The surface this nanobody covers on the Amycolatopsis tail assembly chaperone is mostly helical, with methionines, valines and leucines lying beside a cluster of glutamates and a lysine.

Target sequence: MAQKRLELPSGGWVELKDPNFLRGKDRDALIRQLNGGKNGKIDVNDPDATMDAGLRAVKIMAGIMITAWSLPYEPDPADDGTPRSWVLPSVDYTIMDELLASDVVLIEEELKVAQRVLMPQKPSPDQHADPESPSGPESA

Starting nanobody: EVQLVESGGGLVQAGGSLGLSCSASGLEFIFYDFGWYRQAPGKQREFVARITAAGRTDYADTVKGRFTISRDNAKNTVYLQMNSLKPEDTAVYYCSSDRAFMPEYWGQGTLVTVSS

Predicted structure:
Amino acid sequence: MAQKRLELPSGGWVELKDPNFLRGKDRDALIRQLNGGKNGKIDVNDPDATMDAGLRAVKIMAGIMITAWSLPYEPDPADDGTPRSWVLPSVDYTIMDELLASDVVLIEEELKVAQRVLMPQKPSPDQHADPESPSGPESA
Amino acid sequence: EVQLVESGGGLVQAGGSLGLSCSASGLEFIFYDFGWYRQAPGKQREFVARITAAGRTDYADTVKGRFTISRDNAKNTVYLQMNSLKPEDTAVYYCSSDRAFMPEYWGQGTLVTVSS
């Protein structure tokens, strides 16, 4: 299966699965890890809980999609080492919290395609060559 | 709580210019794409412009060359500069945000009226 190498703003790289080859087990893994979150239930009317679930889902999806990377970042000869273990996010998705924000931005652009494949119930944009045509705020 | 607050709407004569702002709070601004949409009375809401977190822009054909979207990450603000305005640009303009796995957030809108 083809994999895409994404060059990062930091000079590093990641290799990503082709979203068209995601399998049911990938969706199951995403759902299982989301259900293992705090309290076990997300209040969809609580904006903070919804945001926290979304942030966790991004990292879990990164663990599903990233198959290899150049990290840790380029060795700095002055670096005295860090205590953390630089594993792929498929092993521990919280490693994503250690990435540079500019790299995360570019990785997340690629994760949006995977989101559409694995979670198609999210509203799709109108295909008038422009993405979404949302309904807007609901009045009472 | 996430809030998007549009400002800068008003009355302007055709051929004139107007700048809109969208101030965002309660989210990590740098990770979000932002868009401007507009809704004229009796019509469906339509896409106007989008700017991604990486800074790439996209425009509806009806506004290309006249409107410019930009963002200032230090001020958590998105802008829409509207030049060469036409009466057809009269609408309520809405700011929206988008990020993978996050809800879409919307502002309350700002009215732009272009008189002939």

All structures and outcomes here are computed predictions, not measurements. Numbering runs sequentially along each chain rather than by an antibody scheme. Binder residues are identified by position, and names such as K112 always belong to the target. Each variant is built on the baseline, the best design so far.

The first variant makes Y to M at position 32 in CDR1 and R to W at position 99 in CDR3. The tyrosine grazes M51, and the arginine forms a salt bridge with E108. With both engineered in, the target is predicted to find the binder a far looser partner. No reliable pose emerges, perhaps because tryptophan cannot answer the glutamate's charge.

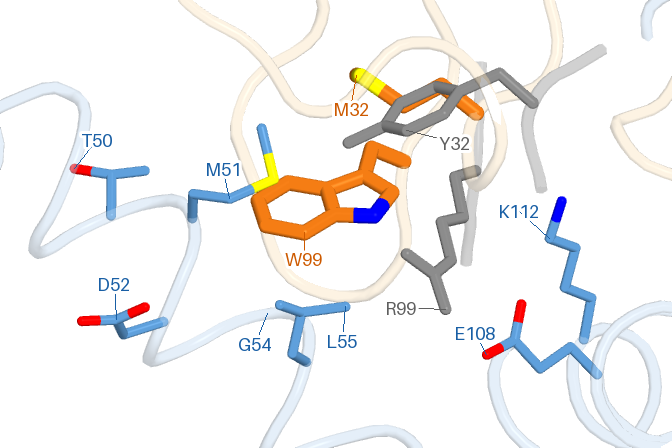
R to W at position 99 and Y to M at position 32 near M51 and E108, with old side chains gray, new ones orange and target residues blue. These views use one predicted model apiece and draw its polar contacts as dashes; the description keeps to bonds found in a majority of the models.

R to H at position 56 in CDR2 comes with P to I at position 103 in CDR3. The arginine pairs with E109, and the proline rests on T50. With these introduced, computed affinity holds about steady, and the baseline stays. Histidine hydrogen-bonds to E109, and isoleucine covers M51, G54 and L55. The pose shifts and positions 100 and 102 lose contacts, which may cancel the gains.

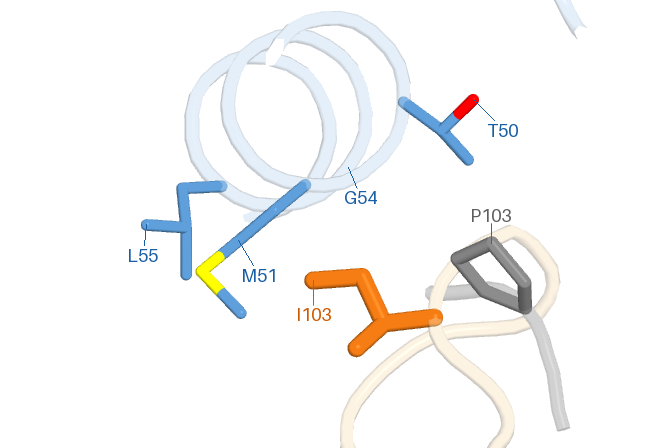
P to I at position 103, with T50, M51, G54 and L55.

I to R at position 30 alters a CDR1 residue brushing A101 and V105, while A to F at position 100 alters one lying against K112. After these replacements, the modelled binder holds on more loosely than the baseline. Arginine meets A101, and phenylalanine reaches V58, E108, L111, K112 and Q115. The pose shifts, however, and position 101 loses its backbone hydrogen bond to Q115. The ring may be too bulky here.

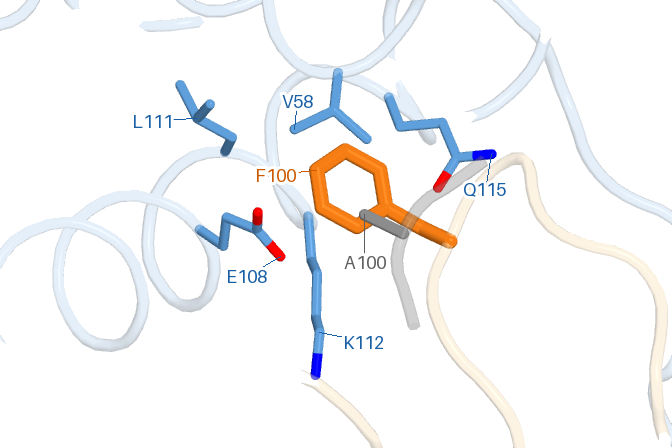
A to F at position 100, with V58, L111, K112 and Q115.

Y to R at position 59, which has no lasting contact, accompanies R to Y at position 99, the partner of E108. When they enter the baseline, predicted binding declines sharply. The complex has no dependable structure, and the lost charge pair is again a plausible cause.

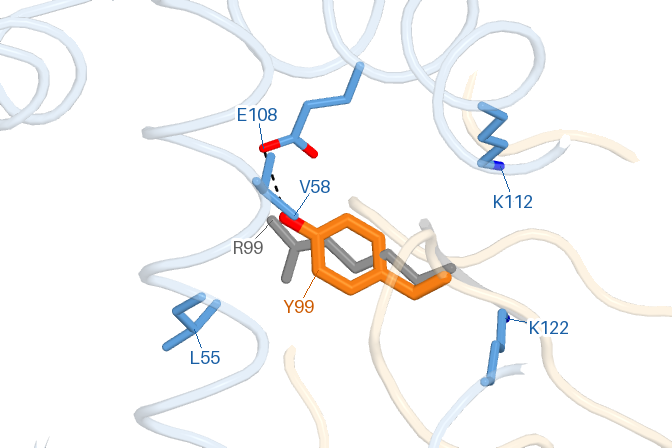
R to Y at position 99, with L55, V58 and E108.

Next come F to Y at position 31 and F to Y at position 101. The first ring sits on A101, V104 and V105, the second among A57, V58, M61, Q115 and M119. Modelled with the target, this variant seems a much weaker binder, and its placement is uncertain. Burying a hydroxyl against nonpolar groups is costly, which could matter at either site.

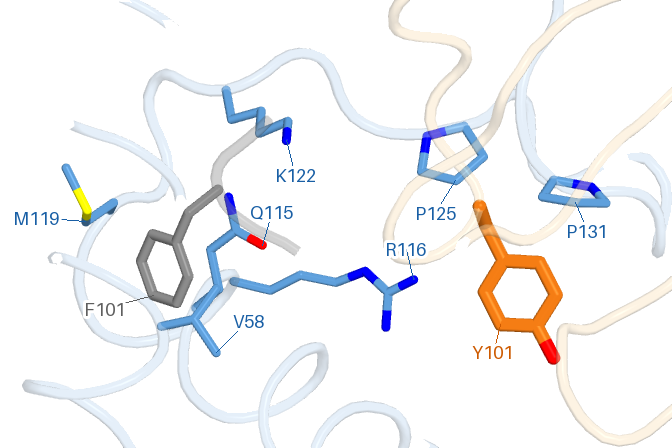
F to Y at position 101, overlaid on the baseline pose, with V58, Q115 and M119.

D to S at position 33 replaces a salt-bridge partner of K112, and A to G at position 53 replaces a methyl touching V105. The target is expected to find this variant a far looser partner. No clear pose forms; lost charge, lost packing and glycine's flexibility could each contribute.

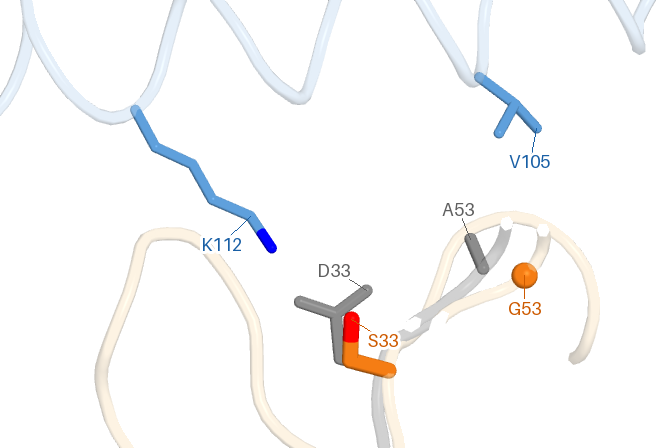
A to G at position 53 and D to S at position 33, overlaid on the baseline pose, with V105 and K112.

Y to L at position 32, at the edge of M51, joins F to L at position 101, in the hollow around V58 and M61. With both introduced, computed affinity falls steeply, and the binder cannot be placed reliably. Leucine is hydrophobic but may be too short for the hollow, though position 32 could share the blame.

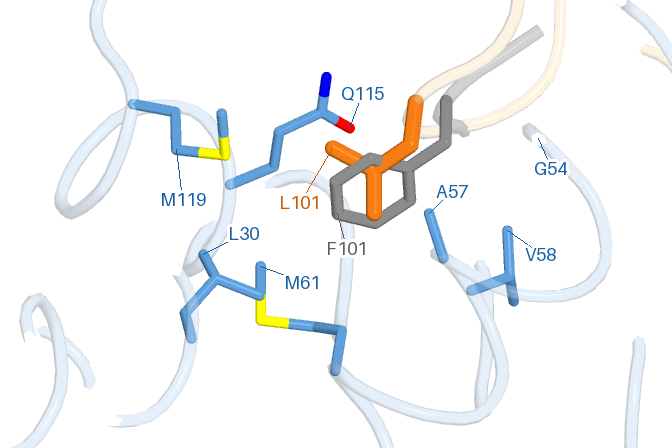
F to L at position 101, with A57, V58, M61 and M119.

L to K at position 27, which skims M51, is paired with R to H at position 56, the partner of E109. Afterward, the binder is predicted to hold on more loosely. In a shifted pose, lysine finds no stable contact and histidine hydrogen-bonds to E109. Since the same histidine appears in a neutral variant, suspicion leans toward the lysine.

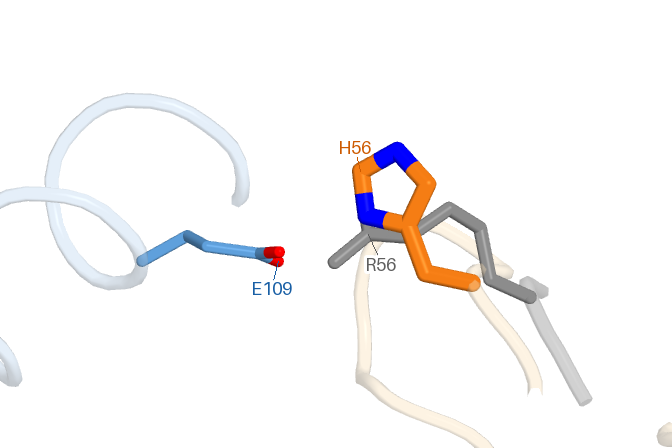
R to H at position 56, with E109.

A to I at position 100 and M to F at position 102 change CDR3 residues that touch K112 and the M51–G54 patch, respectively. When they are introduced, predicted binding improves, and this variant becomes the baseline. Isoleucine adds L111 and Q115, and phenylalanine adds L55. Fuller hydrophobic coverage seems to outweigh a shift that costs position 101 its M119 contact and its hydrogen bond to Q115.

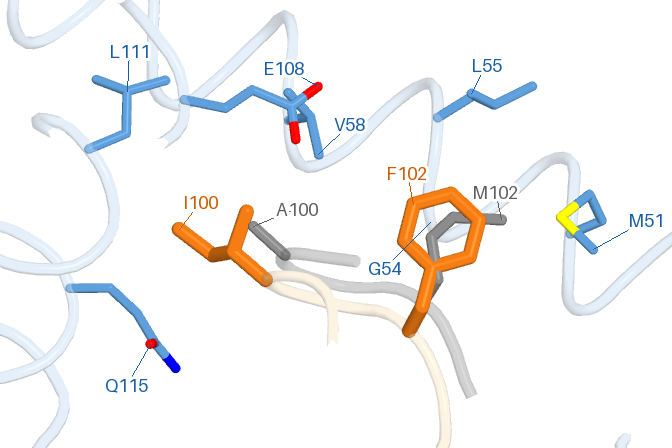
M to F at position 102 and A to I at position 100, with M51, L55 and L111.

Y to F at position 32 comes with A to P at position 54. The tyrosine lightly touches M51, as the alanine does V105, L106 and E109. In the modelled complex this variant appears a stronger binder, and both replacements carry forward. Proline settles against V105 and E109, phenylalanine makes no persistent contact, and position 52 loses a hydrogen bond to E109. Proline may help by stiffening CDR2 as well as by packing.

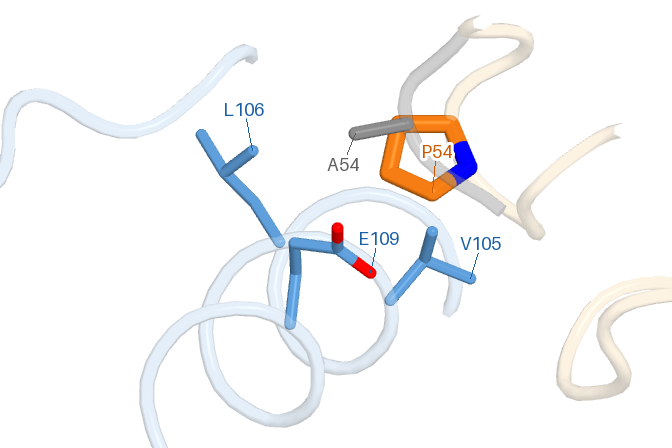
A to P at position 54, with V105, L106 and E109.

D to S at position 33 returns, now with I to L at position 100. The aspartate pairs with K112 but lies near the like-charged E109; the isoleucine touches V58, L111, K112 and Q115. The target is predicted to find this a looser partner. Leucine keeps the same neighbors, while serine hydrogen-bonds to K112. Losing the salt bridge is a likely cost, even though the aspartate at position 98 now pairs with that lysine.

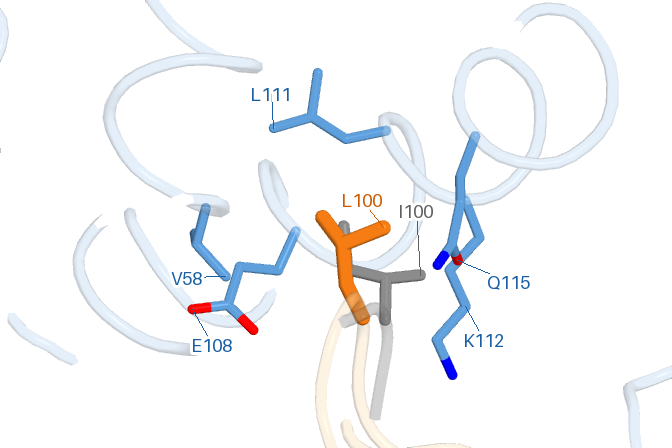
I to L at position 100, with V58, L111, K112 and Q115.

R to T at position 56 replaces the partner of E109, and E to Q at position 104 changes a CDR3 residue without regular contacts. With these introduced, computed affinity rises, giving a new baseline. Neither new residue engages the target consistently, so contacts do not explain the gain, but the bridge to E109 appears dispensable.

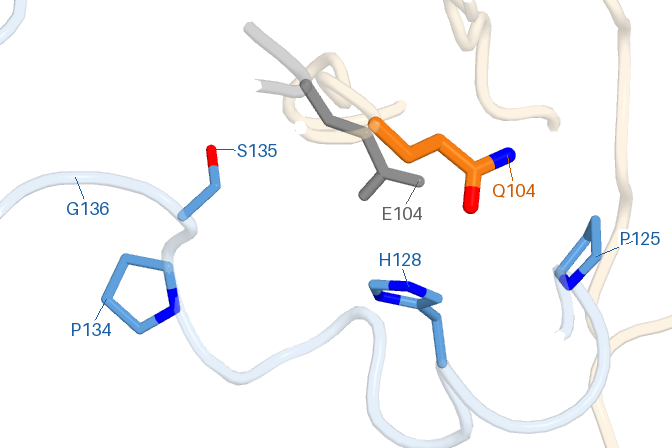
E to Q at position 104, with P125, H128 and P134.

P to W at position 54 and I to W at position 100 follow. The proline lies against V105, L106 and E109, the isoleucine against L111 and K112. After both, the predicted hold is far looser than the baseline's. No trustworthy pose remains, suggesting that at least one site lacks room for an indole.

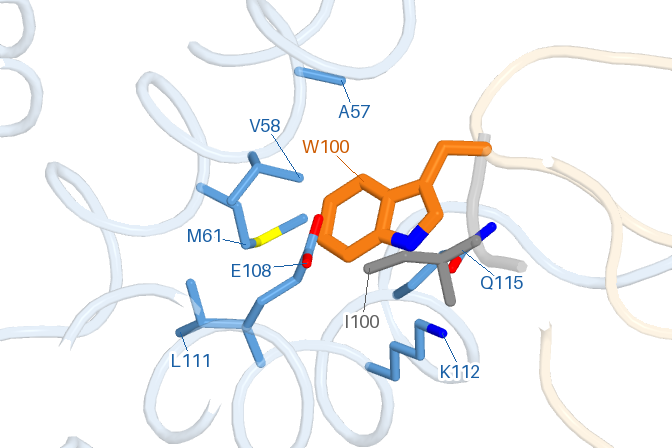
I to W at position 100, with V58, L111 and K112.

F to L at position 31, on A101, V104 and V105, is combined with A to I at position 53, which now just reaches V105. When they enter the baseline, modelled binding declines greatly and the pose is unresolved. Leucine may cover the valines poorly, or isoleucine may crowd them.

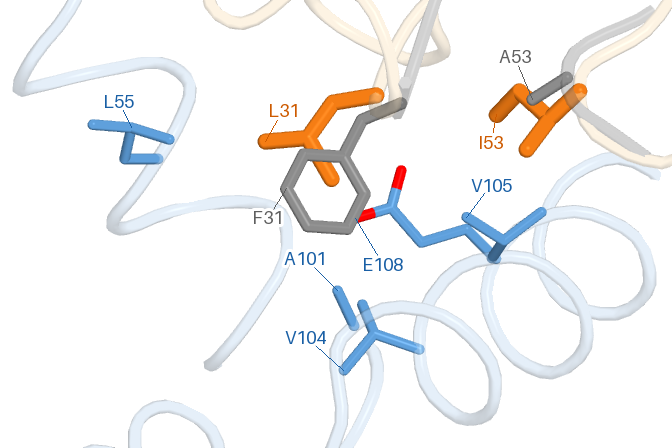
F to L at position 31 and A to I at position 53, overlaid on the baseline pose, with A101, V104 and V105.

F to L at position 31, on the same patch, is then paired with D to G at position 98, which has no firm contact. Modelled with the target, this variant also seems much weaker, with no settled pose. The shared leucine points to a need for the ring, although glycine could separately loosen CDR3.

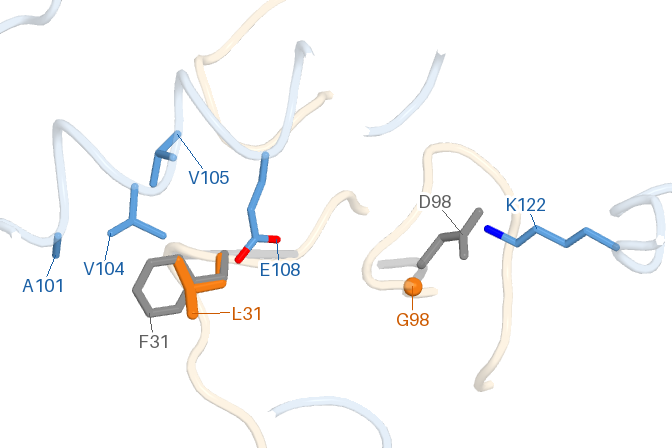
F to L at position 31 and D to G at position 98, overlaid on the baseline pose, with V104, V105 and E108.

D to S at position 98, again largely clear of the target, accompanies R to Y at position 99, which bridges to E108. The target is expected to find this a far looser partner. Like every variant lacking that arginine, it has no credible pose, which implicates the salt bridge without isolating it.

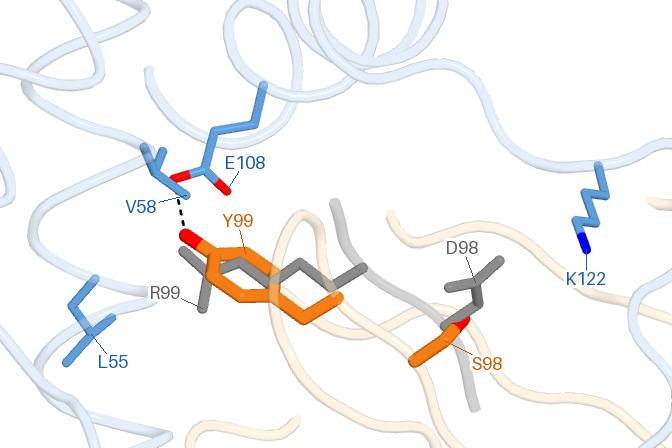
R to Y at position 99 and D to S at position 98, with L55, V58 and E108.

F to Y at position 31, on the valine patch, joins F to M at position 101, in the hollow by M61. With both introduced, predicted affinity stays about level, and the baseline is kept. Each new residue retains its predecessor's neighbors, and a shifted pose brings position 100 against E108 and position 102 against V58. Flexible methionine apparently suits the hollow. Tyrosine's acceptance at position 31 hints that the double-tyrosine variant suffers at position 101, although the baselines differ.

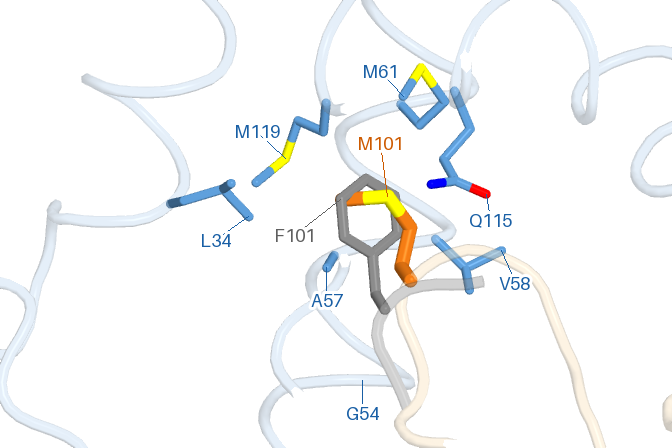
F to M at position 101, with A57, V58, M61 and M119.

The best design, predicted to bind far better than the start, carries Y to F at position 32, A to P at position 54, R to T at position 56, A to I at position 100, M to F at position 102 and E to Q at position 104.

Final nanobody: EVQLVESGGGLVQAGGSLGLSCSASGLEFIFFDFGWYRQAPGKQREFVARITAPGTTDYADTVKGRFTISRDNAKNTVYLQMNSLKPEDTAVYYCSSDRIFFPQYWGQGTLVTVSS

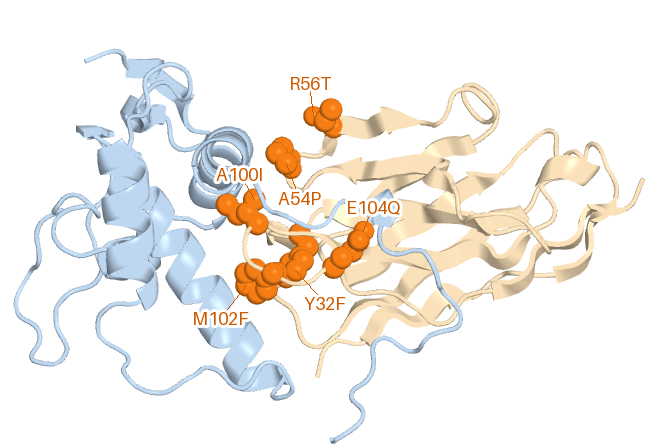
The whole final complex, target pale blue and binder pale orange, with side chains that differ from the start as orange spheres.

The predictions favor a hydrophobic CDR3 sized to the helices: isoleucine at position 100 against L111 and K112, phenylalanine or perhaps methionine at 101 in the hollow by V58 and M61, and phenylalanine at 102 over M51, G54 and L55. Around V105, they favor an aromatic ring at position 31, alanine at 53 and proline at 54. Two charges appear worth keeping, arginine at position 99 for E108 and aspartate at 33 for K112, whereas position 56 needs none.

Because the replacements come in pairs, each single-site preference is an inference. With that caution, the predictions argue against aromatics at positions 99 and 100, tryptophan at 54, leucine at 31 or 101, and tyrosine at 101.